The target was dTDP-4-dehydrorhamnose 3,5-epimerase from Bacteria candidate phyla.

Target sequence: MEFRKLSIPGLVLIKPDVFGDSRGFFKETYNEEKFKENGIDIKWVQSNYSRSTKGVLRGLHWQKEPFAQDKLVRVATGRVLDVAVDIRVGSPTFGQYEAVELSDENHNIFLVPKGFAHGFLVLSESADFEYQVSAPYNKESERALNWKDTDTNIDWKLEGEQPLLSEKDKLNPFLKDINPEELFKFVHQ

Starting nanobody, numbered sequentially along the chain: QVQLQESGGGLVQAGGSLRLSCAASGSISNIKTMGWYRQAPGKEREFVAAILRSGLTLYADSVKGRFTISRDNAKNTVYLQMNSLKPEDTAVYYCAVTLFPNVGVLYWGQGTQVTVSS

Structure prediction before any mutation:
Amino acid sequence: MEFRKLSIPGLVLIKPDVFGDSRGFFKETYNEEKFKENGIDIKWVQSNYSRSTKGVLRGLHWQKEPFAQDKLVRVATGRVLDVAVDIRVGSPTFGQYEAVELSDENHNIFLVPKGFAHGFLVLSESADFEYQVSAPYNKESERALNWKDTDTNIDWKLEGEQPLLSEKDKLNPFLKDINPEELFKFVHQ
Amino acid sequence: QVQLQESGGGLVQAGGSLRLSCAASGSISNIKTMGWYRQAPGKEREFVAAILRSGLTLYADSVKGRFTISRDNAKNTVYLQMNSLKPEDTAVYYCAVTLFPNVGVLYWGQGTQVTVSS
Repeated sequence: MEFRKLSIPGLVLIKPDVFGDSRGFFKETYNEEKFKENGIDIKWVQSNYSRSTKGVLRGLHWQKEPFAQDKLVRVATGRVLDVAVDIRVGSPTFGQYEAVELSDENHNIFLVPKGFAHGFLVLSESADFEYQVSAPYNKESERALNWKDTDTNIDWKLEGEQPLLSEKDKLNPFLKDINPEELFKFVHQ
Repeated sequence: QVQLQESGGGLVQAGGSLRLSCAASGSISNIKTMGWYRQAPGKEREFVAAILRSGLTLYADSVKGRFTISRDNAKNTVYLQMNSLKPEDTAVYYCAVTLFPNVGVLYWGQGTQVTVSS
């Protein structure tokens, strides 16, 4: 199992070892000891599973304190472009993002800690998206950032295609219109 | 290739004001965020304020309500108006910028000393 720290501090791309033959494959998608050895000691309290069709874009979302969520994200079938935006006030990388491909072919797993807004775009005909979170769902703590925000300027690799969003996600505020107290504060580790 | 020049530091009495300026030059077409950090003797460098291209301003809790950040995009210059200065504001103040598309890279100025006497 390989752990790769990305350029924005806190984001980790994880590649499990995959053992396969003509009948299929086996992989560990989580192993507590291996994660702890790599400095990841998070208690996961809820698992979520969704299915979305090609061109669906969900995000960018977070829950504010005290229901802030670390997320461990993977694709069970299909392929997505997964995006995490640094919204930690005081971070040297505030307003920057990482975009990674998650698929049933690359088996990549993405750790998105507290302090990030998260979303994805479905690239395949269908994607089964699975993630674990460190805090339960809380409706009142939900916050969101517009997918077309001009400060973050995310390249979704749409190549002229229009994404499919919920009505709520179409109307998410731009970063300039969000009260900074609803964001996170950067904590030096 | 980005060069940052701070000015406006100095000695001031508690309760006084200073205005810091930072002019960016060189390869400046893609400046994303402009901001200020400070480092007191024996302490780690800490965030003070930042301003994004949209005009969104961000402040550390310790300076909120006393400091105001602004930028002049035509001059590629960021300003920090520091009012109601306290001895604990004494530090070297560094201008910092981020550029598109570079991720995780800050460009730093040389710093300007601010000293607040009691």

Nothing was measured: all structures and effects on binding were predicted by a model.

The first step combined R53T in CDR2 with N102S and V103I in CDR3. Binder R53 and N102 had only grazed target D151 and Q96, respectively, while V103 lay against target S7 and I8. The variant was strongly disfavored by the calculation. It could not be placed reliably on the target, so no single substitution could be blamed, and the starting design remained the running best.

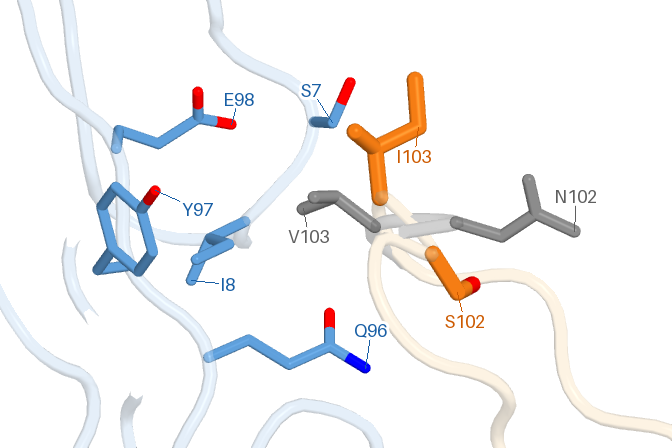
N102S and V103I near target S7, I8 and Q96, overlaid on the earlier pose, with old side chains gray, new ones orange and target residues blue. Each close-up shows one of several predicted models, with close polar atoms joined by dashes; the text follows the consensus of the predictions, so the two can differ.

Next came S54G and Y59A in CDR2. Binder S54 had hydrogen-bonded to target D151 through both backbone and side chain and touched target K176; Y59 only brushed target V89. Predicted affinity fell sharply, and the pair was dropped. No dependable pose emerged. Glycine lacks the hydroxyl that engaged the aspartate, a plausible cost, although removing the tyrosine ring may also have mattered.

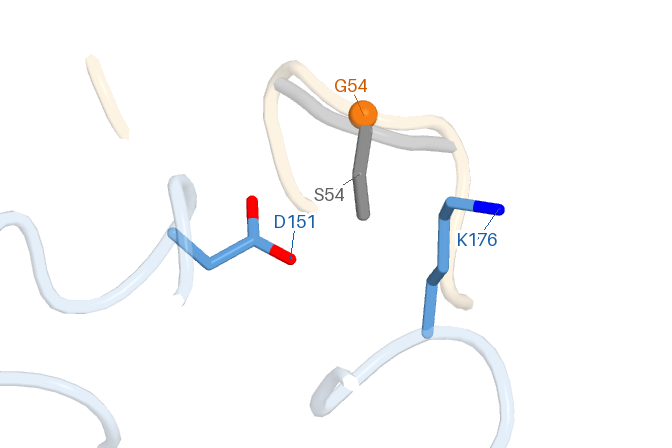
S54G overlaid on the earlier pose, beside target D151 and K176.

P101G replaced a CDR3 proline that had no persistent contact with the target. The modelled interface improved greatly, and this variant became the running best. The glycine made no persistent contact either, so contacts did not explain the gain. Releasing proline's constraint on the backbone may have let the loop settle more comfortably.

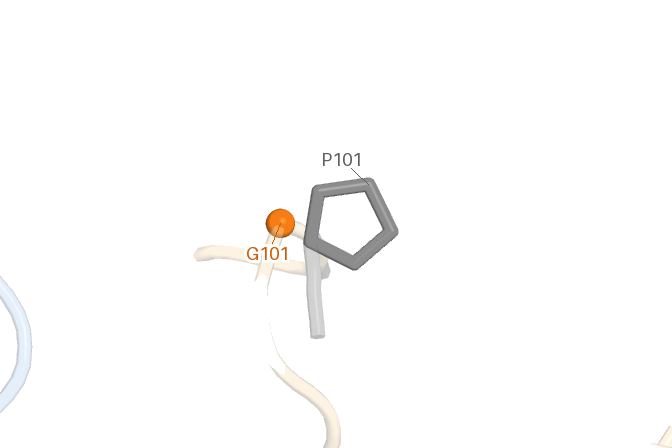
P101G, with no target residue close enough to be drawn.

K32R in CDR1 was then paired with S54T. Binder K32 had hydrogen-bonded to the backbone of target G95 and D151 and rested against G95 and Q96, while S54 engaged target D151 and K176. Predicted affinity was essentially unchanged, and neither substitution was kept. The arginine retained the D151 bond and Q96 contact but lost G95. Threonine preserved serine's hydrogen bonds, suggesting that either small hydroxyl side chain could serve.

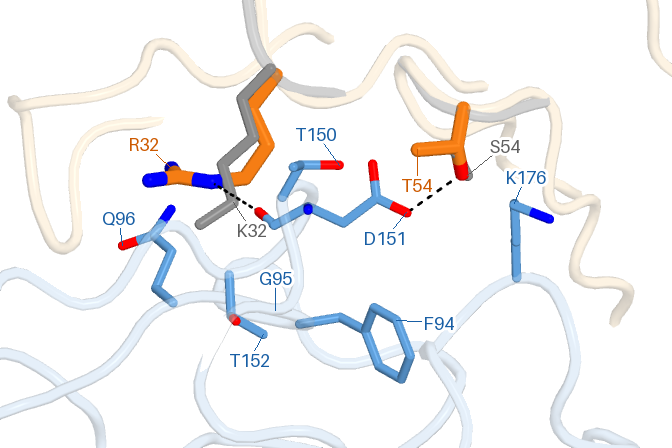
K32R and S54T with target G95, Q96, D151 and K176.

The following step introduced L56Y in CDR2 and L106V in CDR3. Binder L56 had lain against target L175 and K176, and L106 against target P92. The result was a better predicted binder and became the running best. Tyrosine kept the leucine's contacts, reached target F94 and P180, and hydrogen-bonded to the I178 backbone, while valine made no steady contact. Elsewhere, binder N102 gained a backbone bond to target Q96, and V103 touched target S7 rather than I8. Fuller coverage of a largely hydrophobic patch by the ring was a plausible, though not isolated, cause.

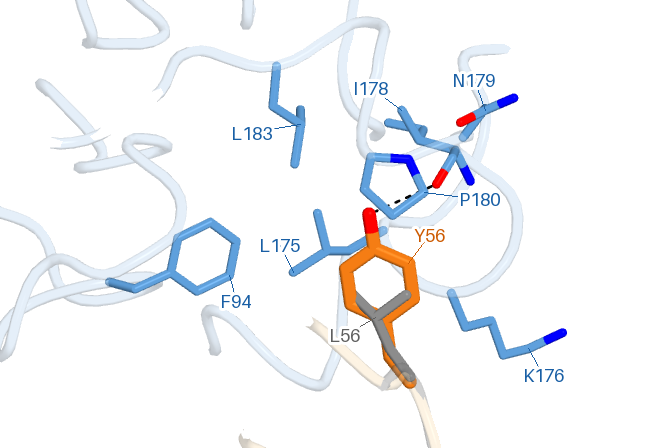
L56Y among target F94, L175, K176, I178 and P180.

K32R returned, this time with N102L and V103T. Binder K32 had touched target G95 and bonded to its backbone, N102 had a backbone bond to target Q96, and V103 contacted target S7. The calculation favored the combination, and all three were carried forward. Arginine bonded to the backbone of target G95, D151 and T152, consistent with its several hydrogen-bond donors. L102 only skimmed target Q96, while T103 met target I8 and E98. Framework Y37 also gained bonds to the backbone of target G90 and S91 and contact with P92. Since K32R had brought no gain alongside S54T, it could not take sole credit.

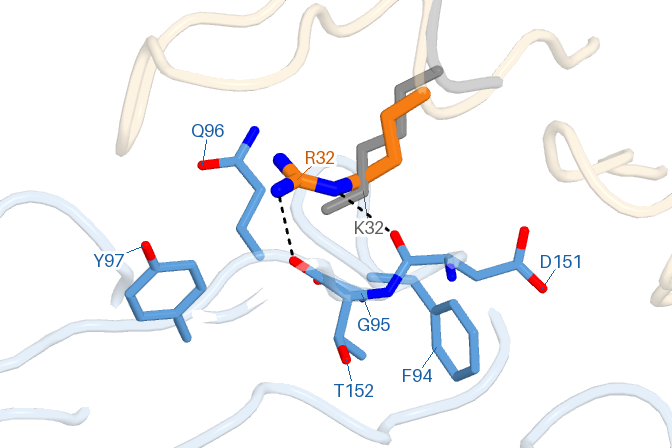
K32R with target G95, Q96, D151 and T152.

R53H, L102Y and T103I were tested together. Binder R53 had a backbone bond to target D151, L102 lay at the fringe of target Q96, and T103 contacted target I8 and E98. The modelled interface deteriorated severely, and the set was discarded. The nanobody shifted, leaving H53 without a steady partner and both new CDR3 residues grazing target R143. Binder R32 lost its bond to target T152, and Y37 those to G90 and S91. The bulkier CDR3 side chains may have fitted the original site poorly.

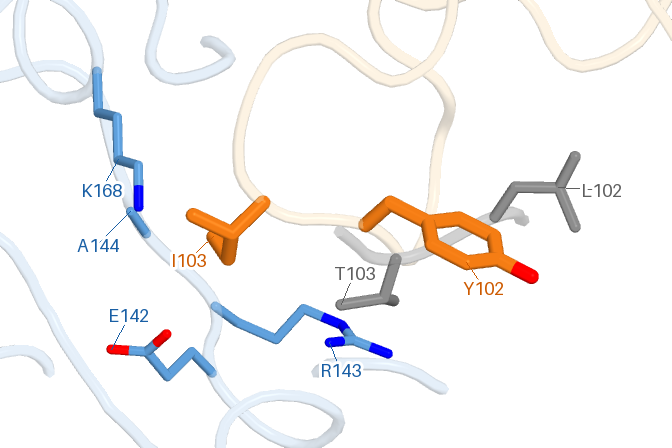
T103I and L102Y near target R143, with the old binder overlaid on the new pose.

Another step made Y56N, F100P and T103S. Binder Y56 had covered target F94, L175, K176, P180 and L183 and bonded to I178; F100 lay against target D151 and N153, and T103 against I8 and E98. This was a much poorer predicted binder and was not retained. Asparagine reached only target K176 and proline had no lasting contact, although serine bonded to the target Y97 backbone. Lost hydrophobic coverage and a stiffer CDR3 were both plausible causes.

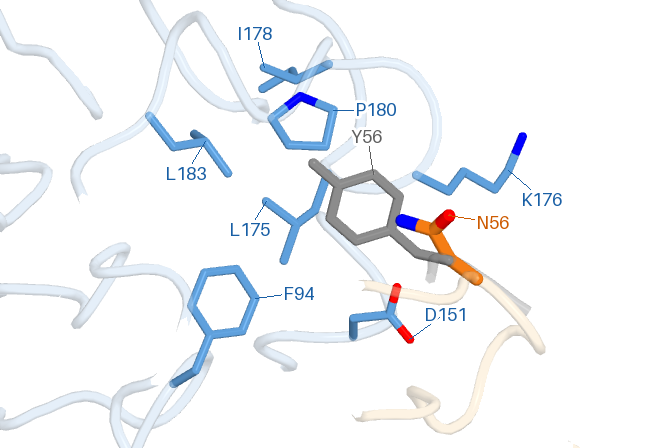
Y56N facing target F94, L175, K176 and P180.

R32Q was combined with T98N in CDR3. Binder R32 had bonded to the backbone of target G95, D151 and T152, whereas T98 only approached target P92 and Q96. The calculation showed no real preference, so the running best stood. Glutamine kept the G95 and D151 bonds, and asparagine bonded to the backbone of target P92 and F94. Binder T33 gained a bond to target F94, as did L99 and L102 to Q96. These may have offset arginine's lost contacts, or a neutral donor may have sufficed at position 32.

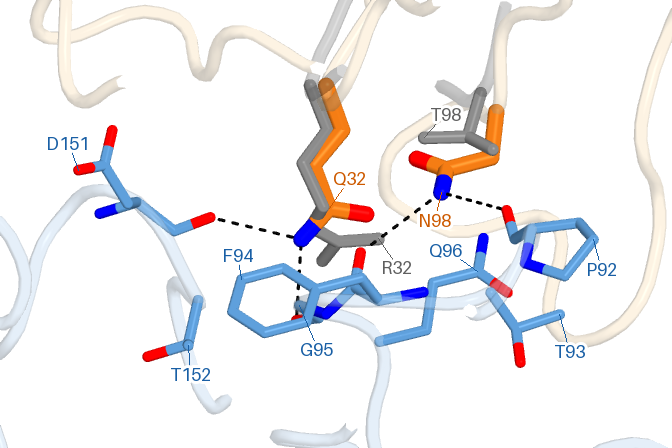
R32Q and T98N with target P92, F94, G95 and D151.

L52H in CDR2 accompanied V105L in CDR3. Binder L52 had nestled against target F94 and D151, and V105 bonded through its backbone to target Q96. The pair was expected to reduce affinity greatly and was set aside. Its placement was too uncertain to read contacts from. A polar imidazole may have suited the surface of target F94 less well than leucine, though V105L was not tested separately.

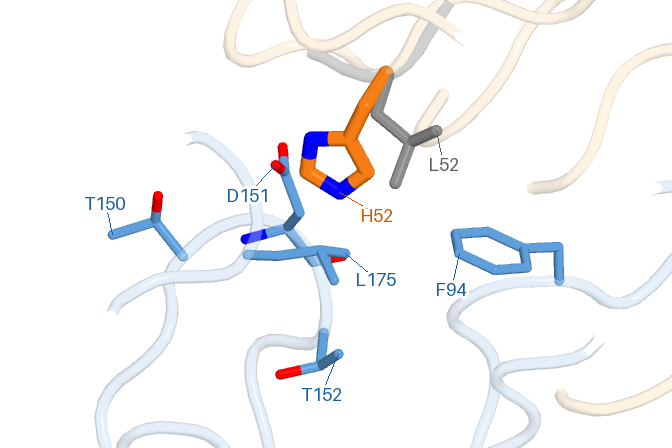
L52H overlaid on the earlier pose, near target F94 and D151.

V105N was examined alone, changing the same residue whose backbone bonded to target Q96. Predicted affinity held level, and valine was retained. Asparagine made the same bond, as might be expected of an interaction that did not use the side chain.

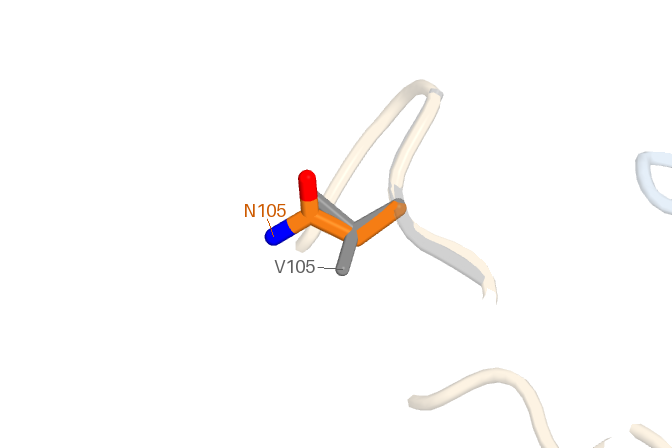
V105N, with no target residue near enough to be drawn.

Y56L and F100L then exchanged aromatic residues for leucine. Binder Y56 had spanned the patch from target F94 to L183, and F100 touched target D151 and N153. The modelled interface was about as good as before, and the running best was unchanged. L56 retained target L175 and K176, L100 retained N153, and binder T103 gained a bond to the target Y97 backbone. Hydrophobic character thus appeared sufficient here, which cautioned against crediting the earlier gain to tyrosine alone.

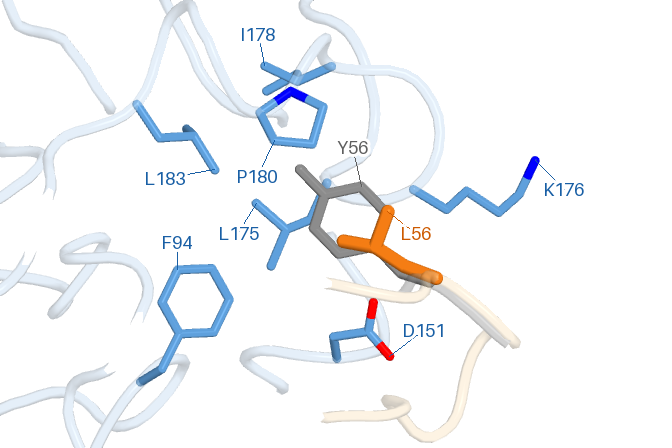
Y56L with target F94, L175, K176 and P180.

The next substitutions were S54N and V106D. Binder S54 had been hydrogen-bonded to target D151, and V106 by now rested on target P92. Predicted affinity dropped steeply, and both were rejected. The model found no convincing arrangement of the complex. Asparagine may have failed to reproduce the hydroxyl's geometry, and aspartate would have put a charge against a nonpolar proline ring.

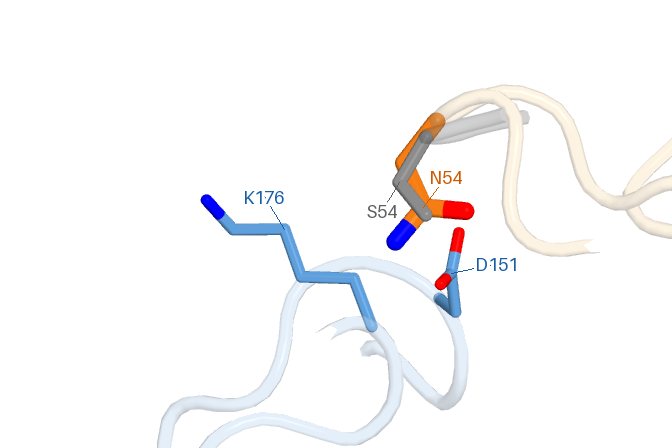
S54N overlaid on the earlier pose, next to target D151 and K176.

L58K in CDR2 was introduced with T103D and G104R. Binder L58 had contacted target V89, F94 and P180, T103 lay against target I8 and E98, and G104 had a backbone bond to target Q96. The calculation heavily disfavored this variant, which was not kept. With no trustworthy pose, the reasons could only be inferred: lysine would bring charge into a hydrophobic patch, aspartate would face a glutamate, and arginine would need far more room than glycine.

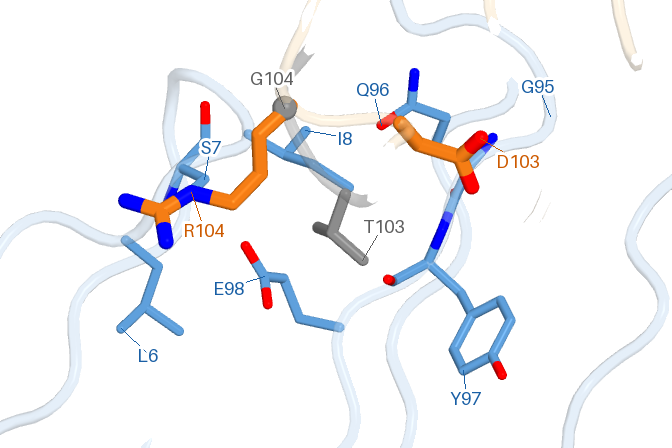
G104R and T103D overlaid on the earlier pose, near target I8, Q96 and E98.

F100R, V105Y and V106L all altered CDR3. Binder F100 had touched target D151 and N153, V105 bonded to target Q96, and V106 contacted target P92. A far poorer predicted binder resulted, leaving the running best in place. Neither R100 nor L106 held a steady contact, and Y105 leaned on target P92 instead of bonding to Q96. Despite some new contacts elsewhere, binder R32 lost target Q96 and T152, and Y37 lost its G90 bond. The larger side chains may have unsettled the loop and its neighbours.

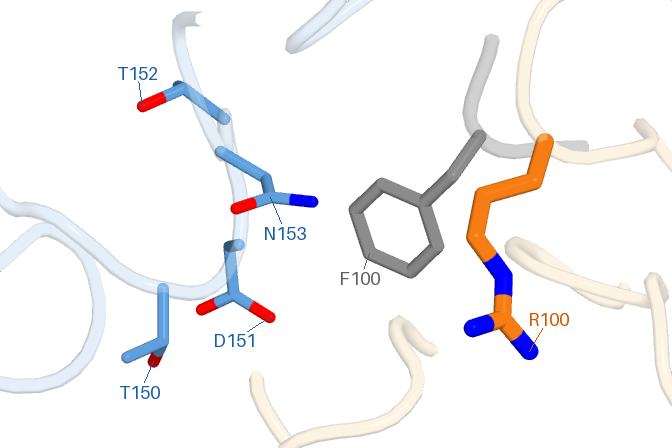
F100R near target D151 and N153.

R32F, L102W and G104H each installed an aromatic ring. Binder R32 had donated hydrogen bonds to the target backbone, L102 grazed target Q96, and G104 bonded to it. The modelled interface deteriorated markedly, and none was adopted. F32 touched target G95, Q96 and D151 but could not supply arginine's bonds. W102 met target Y97, and H104 bonded to target S7 and Y97. Meanwhile, binder S54 lost its backbone bond to target D151, and Y37 its bond to S91. The new contacts apparently did not compensate for the disrupted hydrogen bonding.

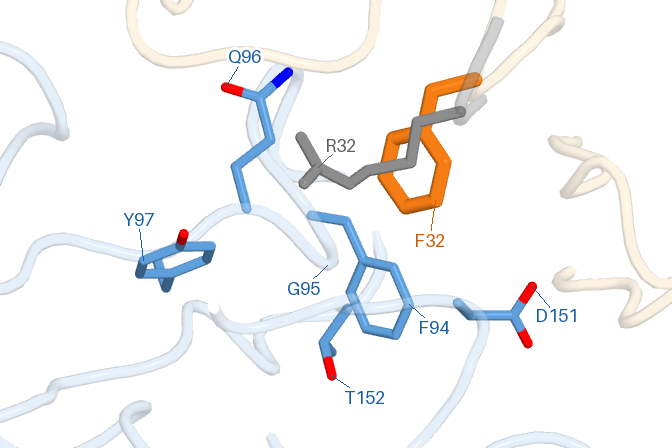
R32F with target G95, Q96, D151 and T152.

Y56K was tried with T103I. Binder Y56 had covered the patch around target L175 and P180, and T103 adjoined target I8 and E98. The combination was expected to reduce affinity substantially and was discarded. The nanobody moved, and neither new residue found a stable partner; binder L58 also lost target V89 and P180, and Y37 lost P92. Lysine probably suited the hydrophobic patch, bordered by target K176, poorly, although isoleucine at position 103 had also featured in earlier losses.

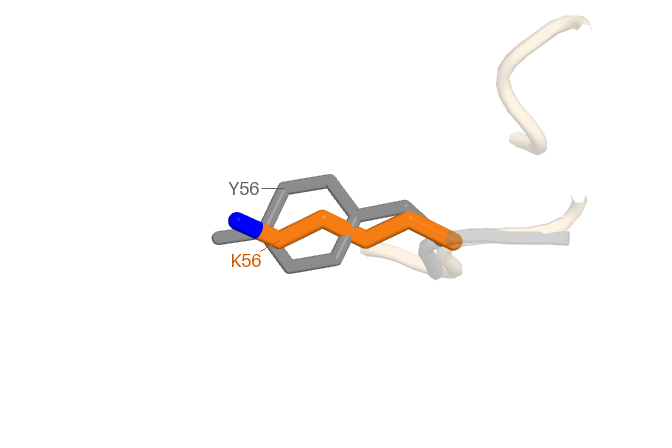
Y56K with the old binder overlaid on the new pose and no target residue close enough to be drawn.

R32Y and Y56D altered the binder residues that had bonded to target G95, D151 and T152 and covered the patch around target F94, respectively. Predicted affinity fell a long way, and the running best was retained. No pose could be assigned with confidence. Tyrosine probably could not reproduce arginine's bonds, while aspartate would be costly to bury against nonpolar side chains.

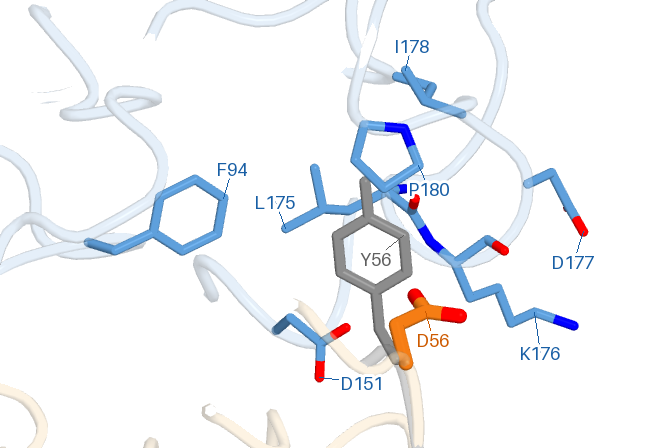
Y56D overlaid on the earlier pose, near target F94, L175, K176 and P180.

The best design overall carried K32R, L56Y, P101G, N102L, V103T and L106V. It was a far better predicted binder than the starting nanobody, and its interface was modelled with confidence.

Final sequence: QVQLQESGGGLVQAGGSLRLSCAASGSISNIRTMGWYRQAPGKEREFVAAILRSGYTLYADSVKGRFTISRDNAKNTVYLQMNSLKPEDTAVYYCAVTLFGLTGVVYWGQGTQVTVSS

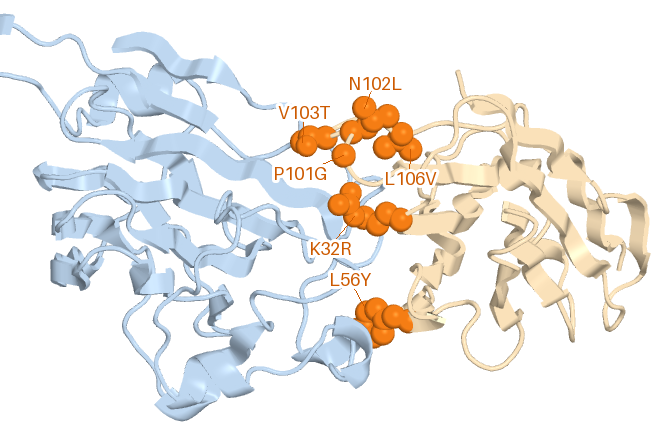
The final complex, with the target pale blue, the binder pale orange and side chains that differ from the start as orange spheres.

Taken together, the predictions favored hydrophobic coverage of the surface around target F94, L175 and P180, supplied by leucine at binder positions 52 and 58 and tyrosine or leucine at 56. Beside it, they favored serine or threonine at 54 to engage target D151, and a flexible donor at 32, such as arginine or glutamine, for the target backbone at G95 and D151. In the framework, binder Y37, F47 and W108 met target G90 to P92, and binder D61 formed a salt bridge with target K185, although none of these positions was varied.

In CDR3, glycine at 101 gave the only gain traceable to a single substitution. The favored loop also had phenylalanine or leucine at 100, threonine at 103, glycine at 104 and valine at 106, with backbone bonds from 104 and 105 to target Q96. The calculations disfavored variants with charged or small polar residues in the hydrophobic patch, aromatic rings at 32, isoleucine at 103 or bulky residues at 104. These warnings remained tentative because each came from combined substitutions, and additional contacts alone did not ensure higher predicted affinity.